# Changes to an antibody Fv against a four helix bundle protein from Candidatus Amesbacteria

Target sequence: MNKKVFTNQLLRSTTSIGANFEEATESQTGKDVIYKLSVVKKEAKENLYWLDLISEAFPVLKVNCATLLQENVELIRIFASIISKKKANLNY

Starting Fv sequence: VH: EVQLVESGGGLVQPGGSLRLSCAASGFKIWYPDIHWVRQAPGKGLEWVASIEIIVGETSYADSVKGRFTISADTSKNTAYLQMNSLRAEDTAVYYCAREMFSGGSDHGGDGFDYWGQGTLVTVSS VL: DIQMTQSPSSLSASVGDRVTITCRASQSIYNYLAWYQQKPGKAPKLLIYSASSLQSGVPSRFSGSRSGTDFTLTISSLQPEDFATYYCQQLYGDVFTFGQGTKVEIK

Predicted structure:
């Protein structure tokens, strides 16, 4: 499989996360924030998929991909925590 | 090749318990959300439970909340549905499914792209 | 919970017909909707995800669309293998509700 195809998919995924996070911070309602952060979380999980594929296709990159996988997992957990807090606040 | 195989179905009396297994191959269950969906004989699909393993979050349909527990063991690449206090209305074929980018698709995660064959649970006196 | 009202519950059609099935969500679910095909004795098969995206390996005669909370599955020219039951599903909330199904039968 072409290394450029994997790199382009990862770049697209990472760029989309940044754009959607910025959009979420501009939202005017709690429900809109929850929706937009849920999109951001889903895109971060897409990064995990591509990083796993890259690490399997190119074993020389495995250590570097493992580091990025861990950072992505931490981001996903942060987003989930923010979403959960926002949902709890809306139930007041 | 992506595959999900359910097991553990059978005949059980009301009030009894049963544990279903969903063995995955061709992918790591850690990445996608894993779901259980049931279908009573001659009826439609009913979503039962989900687990997001990365975050450790679970969700349940009201009809099973407090009685069913979804879990996973990543070392065995297997998800489970522990069903307690079973009732006649729990009689159904139980499917496990994944919510992820489909194997050949560039975009996924908004549908259940792979399903197991189902396992029959019959709750009868 | 988000309710999905699917219609019709059944329909009869001939090979070559254009078939339309609708689902209405009880609140906004954005594009978090999937369509499935199920044949007797088989697990459901994903057709459409994200309201309008065609799943890999699914024939191009299948399409999905959204207008607000109204979602439509269209089969442009019905084939013999398309006689089945179809379900919509919302994936926006914490509970992933299915429509009640639409059985497509041969006329």
């Amino acid at each position: 499989m072409n290394k450029k195809v994997f790199t382009n998919q990862l770049l697209r995924s990472t760029t989309s996360i940044g754009a959607n996070f910025e959009e979420a911070t501009e939202s005017q309602t709690g429900k809109d924030v929850i929706y937009k952060l849920s999109v951001v979380k889903k895109e971060a999980k897409e990064n995990l998929y591509w990083l796993d594929l890259i690490s399997e296709a190119f074993p020389v990159l495995k250590v570097n991909c493992a580091t990025l996988l861990q950072e992505n997992v931490e981001l996903i957990r942060i987003f989930a925590s923010i979403i959960s807090k926002k949902k709890a606040n809306l139930n007041y | 090749e992506v595959q999900l195989v359910e097991s553990g179905g059978g005949l059980v009396q009301p009030g009894g318990s049963l544990r279903l297994s969903c063995a995955a191959s061709g992918f790591k269950i850690w990445y996608p959300d894993i779901h259980w969906v049931r279908q009573a004989p001659g009826k439609g699909l009913e979503w039962v439970a989900s687990i997001e393993i990365i975050v450790g979050e679970t969700s349940y349909a009201d009809s099973v909340k407090g009685r069913f527990t979804i879990s996973a063991d990543t070392s065995k690449n297997t998800a489970y549905l522990q069903m307690n206090s079973l009732r006649a209305e729990d009689t159904a074929v139980y499917y496990c499914a994944r919510e992820m980018f489909s194997g050949g698709s560039d975009h996924g995660g908004d549908g259940f792209d792979y399903w197991g064959q189902g396992t029959l649970v019959t709750v009868s006196s | 919970d988000i309710q999905m009202t699917q219609s019709p519950s059944s329909l009869s059609a001939s090979v070559g017909d254009r078939v339309t099935i609708t689902c209405r969500a009880s609140q906004s679910i954005y594009n978090y909707l999937a369509w499935y095909q199920q044949k007797p004795g088989k697990a459901p098969k994903l057709l459409i995800y994200s309201a309008s995206s065609l799943q890999s390996g699914v024939p191009s005669r299948f399409s999905g669309s959204r207008s607000g909370t109204d979602f439509t599955l269209t089969i442009s020219s019905l084939q013999p293998e398309d006689f089945a039951t179809y379900y919509c599903q919302q994936l926006y909330g914490d509970v992933f509700t299915f429509g009640q199904g639409t059985k497509v039968e041969i006329k």

The site lay on helices of the target, a four helix bundle protein. The starting heavy chain formed salt bridges with target Lys41, Lys42, Lys45 and Asp52, and packed against target residues including Leu48, Tyr49, Val73 and Ile76. The light chain met target Asp32, Tyr35 and Lys87.

All structures and binding effects here were predicted by a model, and experiments might show otherwise. Numbering runs sequentially along each chain. Each candidate was compared with the parent sequence, the best design up to that point.

## Heavy-chain Pro32 to Phe, Ile53 to Pro and Gly108 to Ala

Together, these changes came out ahead in the prediction and were carried forward. In CDR-H1, Pro32 had made no steady contact, whereas Phe32 packed against target Tyr49. Positions 53 and 108 lacked steady contacts before and after. Heavy-chain Glu57 replaced Glu52 as the partner of target Lys41. The new aromatic packing plausibly helped, but no change was tested alone.

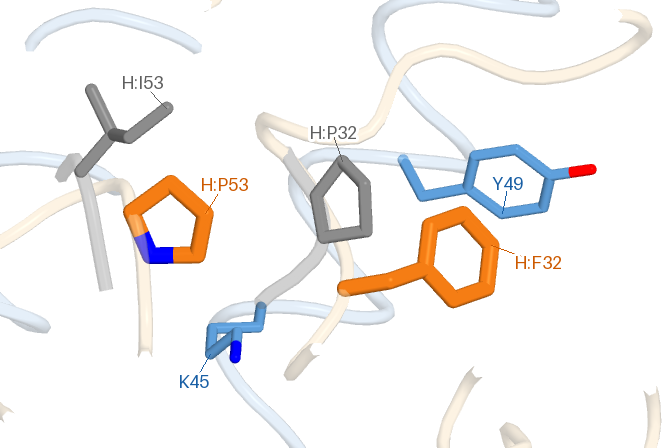
Heavy-chain Pro32 to Phe and Ile53 to Pro near target Lys45 and Tyr49, with old side chains gray, new ones orange and target residues blue. In every panel, a dashed line is a polar contact in that particular model; the description keeps to bonds found in a majority of the models.

## Light-chain Tyr32 to Asp

Aspartate at this CDR-L1 position was predicted to boost binding and entered the parent sequence. By then, Tyr32 only grazed target Tyr35 and Val39. Asp32 packed against Tyr35 and hydrogen-bonded to it, as did the backbone of heavy-chain Ala108. A short hydrogen-bond acceptor apparently suited the target tyrosine better than a bulky ring, although heavy-chain His107 lost contacts.

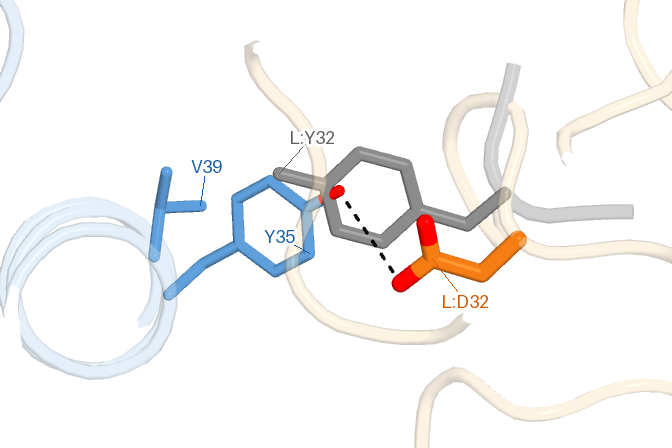
Light-chain Tyr32 to Asp beside target Tyr35 and Val39.

## Heavy-chain Asp33 to Pro and light-chain Tyr30 to Phe

This candidate ranked lower and was discarded. Proline, being uncharged, could not maintain the salt bridge from heavy-chain Asp33 to target Lys45. Light-chain Phe30 still packed on target Tyr35 but, lacking a hydroxyl, lost the hydrogen bond to target Asp32. Either polar loss, or both, could have been responsible.

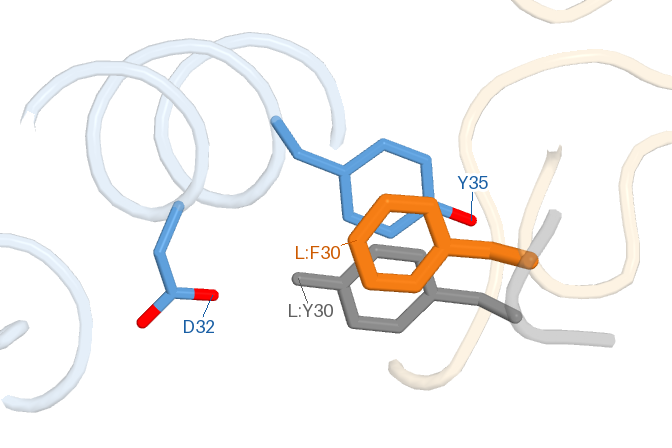
Light-chain Tyr30 to Phe beside target Asp32 and Tyr35.

## Heavy-chain Phe101 to Trp and His107 to Gly

The prediction was about level for this CDR-H3 pair, and the parent sequence stayed. Trp101 covered the same target residues as phenylalanine (Lys42, Lys45, Glu46 and Tyr49), so the larger ring seemed to offer little more. Position 107 remained at the fringe of the interface.

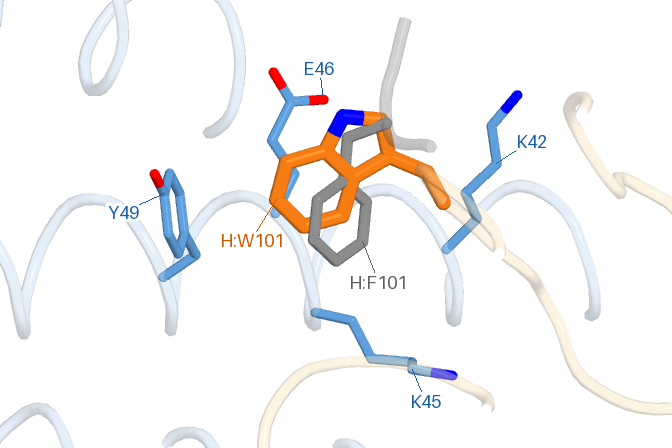
Heavy-chain Phe101 to Trp against target Lys42, Lys45, Glu46 and Tyr49.

## Heavy-chain Trp30 to Phe and His107 to Ser

With these changes the candidate ranked higher and became the parent sequence. Trp30 had only brushed target Leu48 and Arg77, while the smaller Phe30 packed on target Val73. Ser107 exchanged histidine's faint contacts with target Tyr35 and Val39 for a backbone hydrogen bond to target Lys42, though other CDR-H3 contacts with that lysine lapsed. Better hydrophobic fit or a repositioned loop may have contributed.

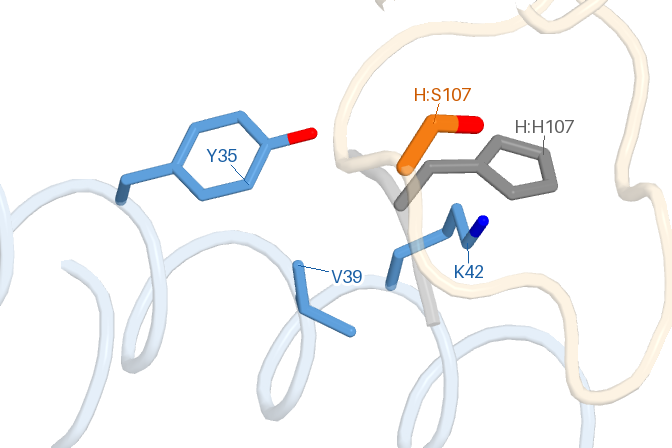
Heavy-chain His107 to Ser near target Tyr35, Val39 and Lys42.

## Heavy-chain Glu52 to Asp

Shortening this CDR-H2 acid left predicted binding about the same, and it was not adopted. Asp52 kept the salt bridges to target Lys41 and Lys45 but no longer packed on Lys45. Either side-chain length appeared able to deliver the charge.

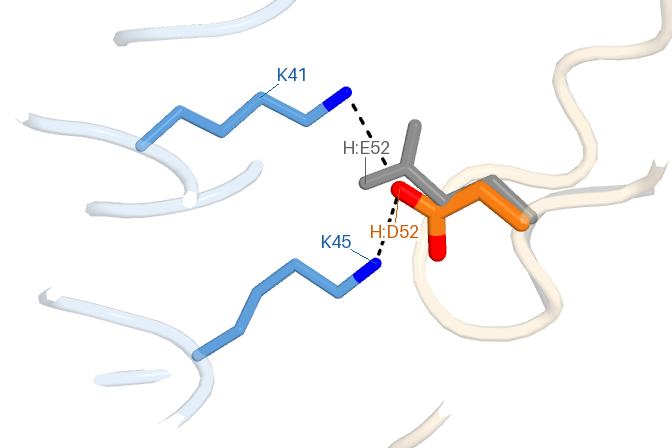
Heavy-chain Glu52 to Asp facing target Lys41 and Lys45.

## Heavy-chain Tyr31 to Gln, Gly103 to Tyr and Gly104 to Leu

This combination ranked alongside the parent sequence and was set aside. Gln31 preserved the hydrogen bond to target Asp52 but lost the ring's packing on target Leu48, Tyr49 and Asp52. Tyr103 added a hydrogen bond to target Gln9 and packing on target Gln9, Arg12 and Glu46, while Leu104 found no steady partner. Gains and losses may have cancelled.

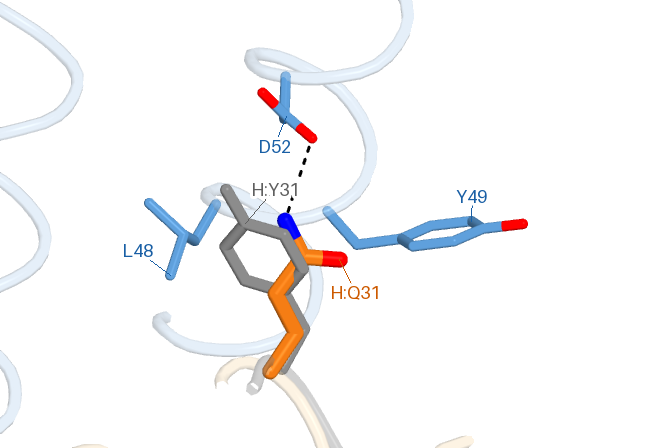
Heavy-chain Tyr31 to Gln near target Leu48, Tyr49 and Asp52.

## Heavy-chain Glu52 to Asp and Asp110 to Val

Neither ahead nor behind in the prediction, this pair was not retained. Asp52 again bridged target Lys41 and Lys45, while Val110 gave up the salt bridge to target Lys42. Since Glu52 to Asp alone had been neutral, that bridge seemed dispensable here, perhaps because heavy-chain Glu99 now paired with Lys42.

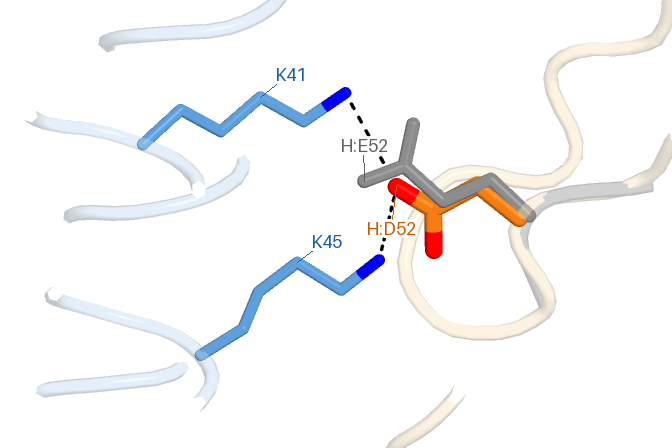
Heavy-chain Glu52 to Asp with target Lys41 and Lys45.

## Heavy-chain Phe30 to Thr, Phe32 to Met and Ser105 to Ile

These substitutions were predicted to diminish binding and were dropped. Thr30 and Met32 made no steady contacts where the rings had packed on target Val73 and Tyr49. Heavy-chain Ile54 and Val55 also lost contacts with target Ile76, Arg77 and Ala80. Position 105 was peripheral as either residue, so the lost aromatic packing was the likelier cause.

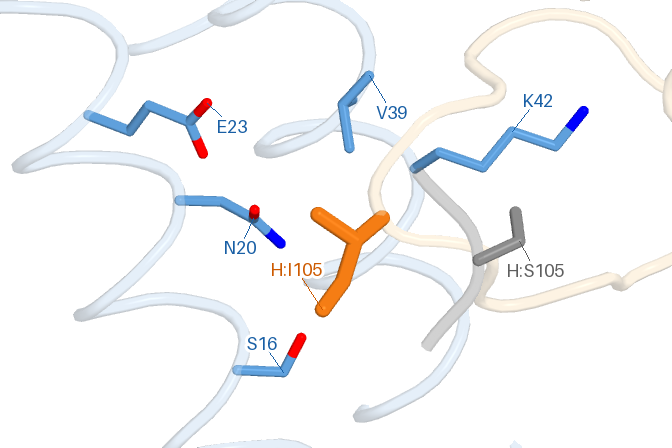
Heavy-chain Ser105 to Ile with target Ser16, Asn20, Glu23, Val39 and Lys42.

## Light-chain Asn31 to Leu

Leucine here made no clear difference to the ranking and was not kept. Like asparagine, it only skimmed target Tyr35, probably too lightly for added hydrophobicity to matter.

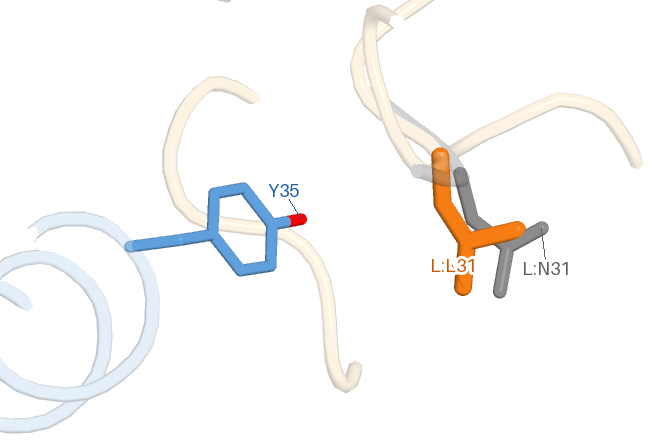
Light-chain Asn31 to Leu near target Tyr35.

## Heavy-chain Ser105 to Thr, Asp106 to Gly and Ala108 to Pro

The candidate came out roughly even in the prediction, leaving the parent sequence in place. Positions 106 and 108 both lost backbone hydrogen bonds to target Tyr35. Pro108 kept alanine's packing on target Tyr35 and Ser38, extended it to Val39, and made a backbone hydrogen bond to target Lys42. Thr105 had no steady contact. The loop seemed to trade comparable interactions.

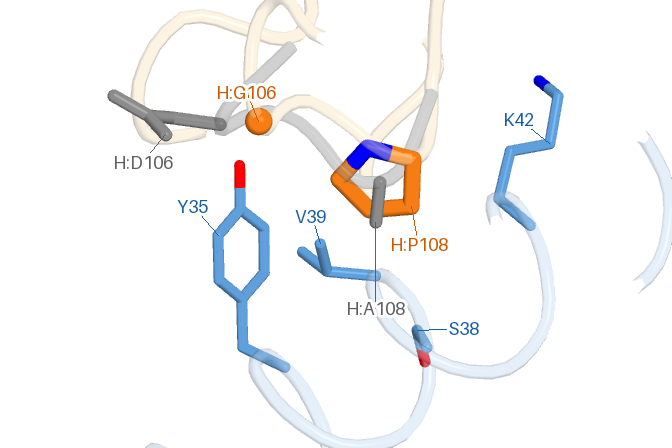
Heavy-chain Ala108 to Pro and Asp106 to Gly near target Tyr35, Ser38, Val39 and Lys42.

## Light-chain Asp94 to Ser

Predicted binding held steady with serine in this CDR-L3 position, and the parent sequence was kept. The salt bridge to target Lys87 vanished without replacement, suggesting that it contributed little, as is common for charge pairs exposed to water.

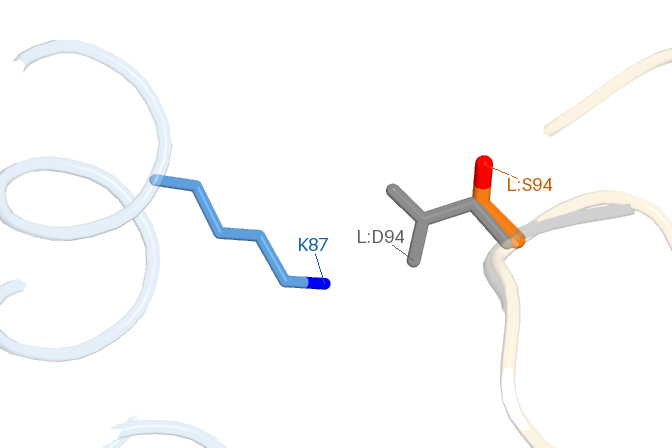
Light-chain Asp94 to Ser near target Lys87.

## Heavy-chain Ser102 to Asp and Gly104 to Asp

Adding these acids gave a similar rank, and neither was carried forward. Ser102 had hydrogen-bonded to target Lys42, and Asp102 did so through its backbone. Asp104 lost glycine's slight contact with target Arg12. Neither formed a salt bridge, which may explain why the extra charge brought no advantage.

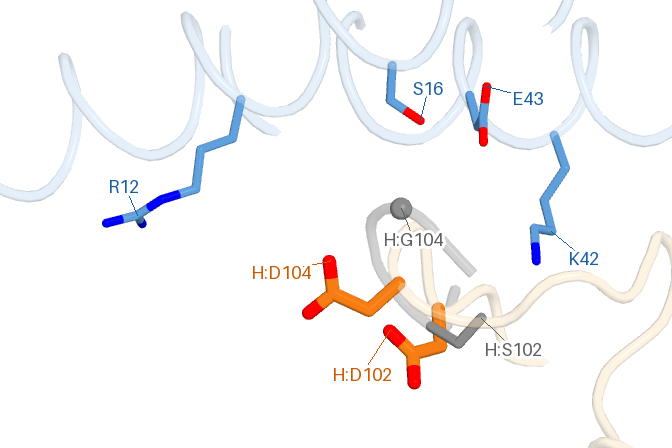
Heavy-chain Ser102 to Asp and Gly104 to Asp with target Arg12, Ser16, Lys42 and Glu43.

## Heavy-chain Ser105 to Thr

On its own, threonine ranked about level with serine and was not adopted. It hydrogen-bonded to target Lys42, which serine had only grazed. That lysine already had several CDR-H3 partners, so another may have added little.

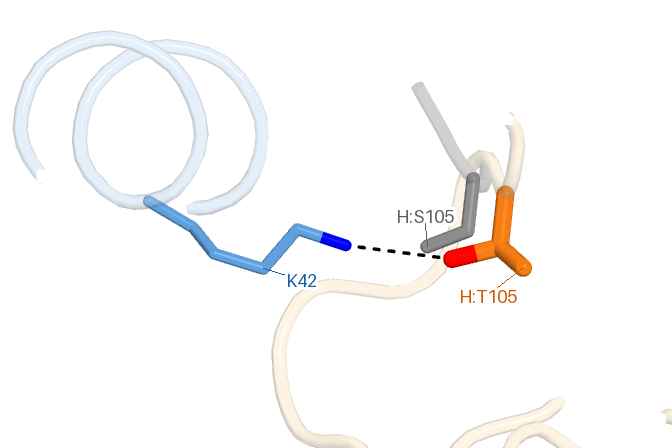
Heavy-chain Ser105 to Thr beside target Lys42.

## Heavy-chain Tyr31 to Leu and Asp106 to Tyr

This pair left the prediction essentially unchanged, and the parent sequence stood. Leu31 kept the packing on target Leu48, Tyr49 and Asp52 without the hydrogen bond to Asp52. Tyr106 made only glancing contacts and lost the backbone hydrogen bond to target Tyr35. Neither bond appeared essential.

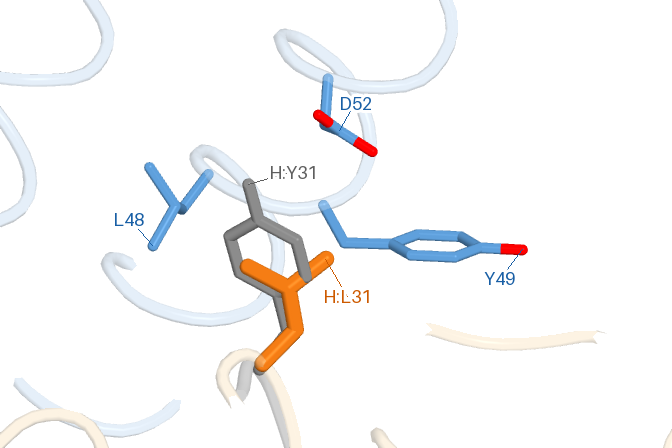
Heavy-chain Tyr31 to Leu against target Leu48, Tyr49 and Asp52.

## The resulting design

Best sequence: VH: EVQLVESGGGLVQPGGSLRLSCAASGFKIFYFDIHWVRQAPGKGLEWVASIEPIVGETSYADSVKGRFTISADTSKNTAYLQMNSLRAEDTAVYYCAREMFSGGSDSAGDGFDYWGQGTLVTVSS VL: DIQMTQSPSSLSASVGDRVTITCRASQSIYNDLAWYQQKPGKAPKLLIYSASSLQSGVPSRFSGSRSGTDFTLTISSLQPEDFATYYCQQLYGDVFTFGQGTKVEIK

This design carried heavy-chain Phe30, Phe32, Pro53, Ser107 and Ala108 with light-chain Asp32. It ranked far higher than the starting Fv, and its interface was predicted with confidence.

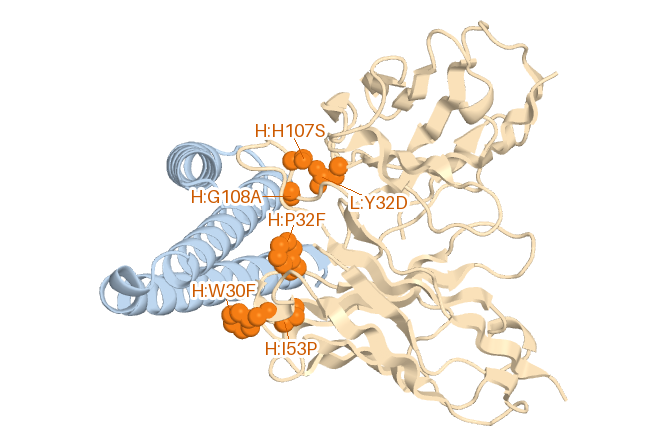
The final complex, with the target pale blue, the binder pale orange and side chains that differ from the start as orange spheres.

## What the target wants from a binder

The predictions favored phenylalanines at heavy-chain positions 30 and 32, against target Val73 and Tyr49, although neither was tested alone. Hydrophobic packing continued through heavy-chain Ile54 and Val55 on target Ile76 and Ala80, and through an aromatic residue at heavy-chain 101 on target Tyr49. Target Lys41 and Lys45 were met by acids, with Asp at heavy-chain 33 and either Glu or Asp at 52. Around target Tyr35, the favored light-chain residues were Asp32, the only gain traced to a single change, and Tyr30, whose hydroxyl reached target Asp32.

The predictions argued against replacing both CDR-H1 phenylalanines with non-aromatic residues, and against removing heavy-chain Asp33 together with the light-chain Tyr30 hydroxyl. Heavy-chain position 31 and the salt bridges from heavy-chain Asp110 and light-chain Asp94 appeared more forgiving. Extra bulk or charge at heavy-chain positions 102 to 106 brought no predicted gain in the combinations tried.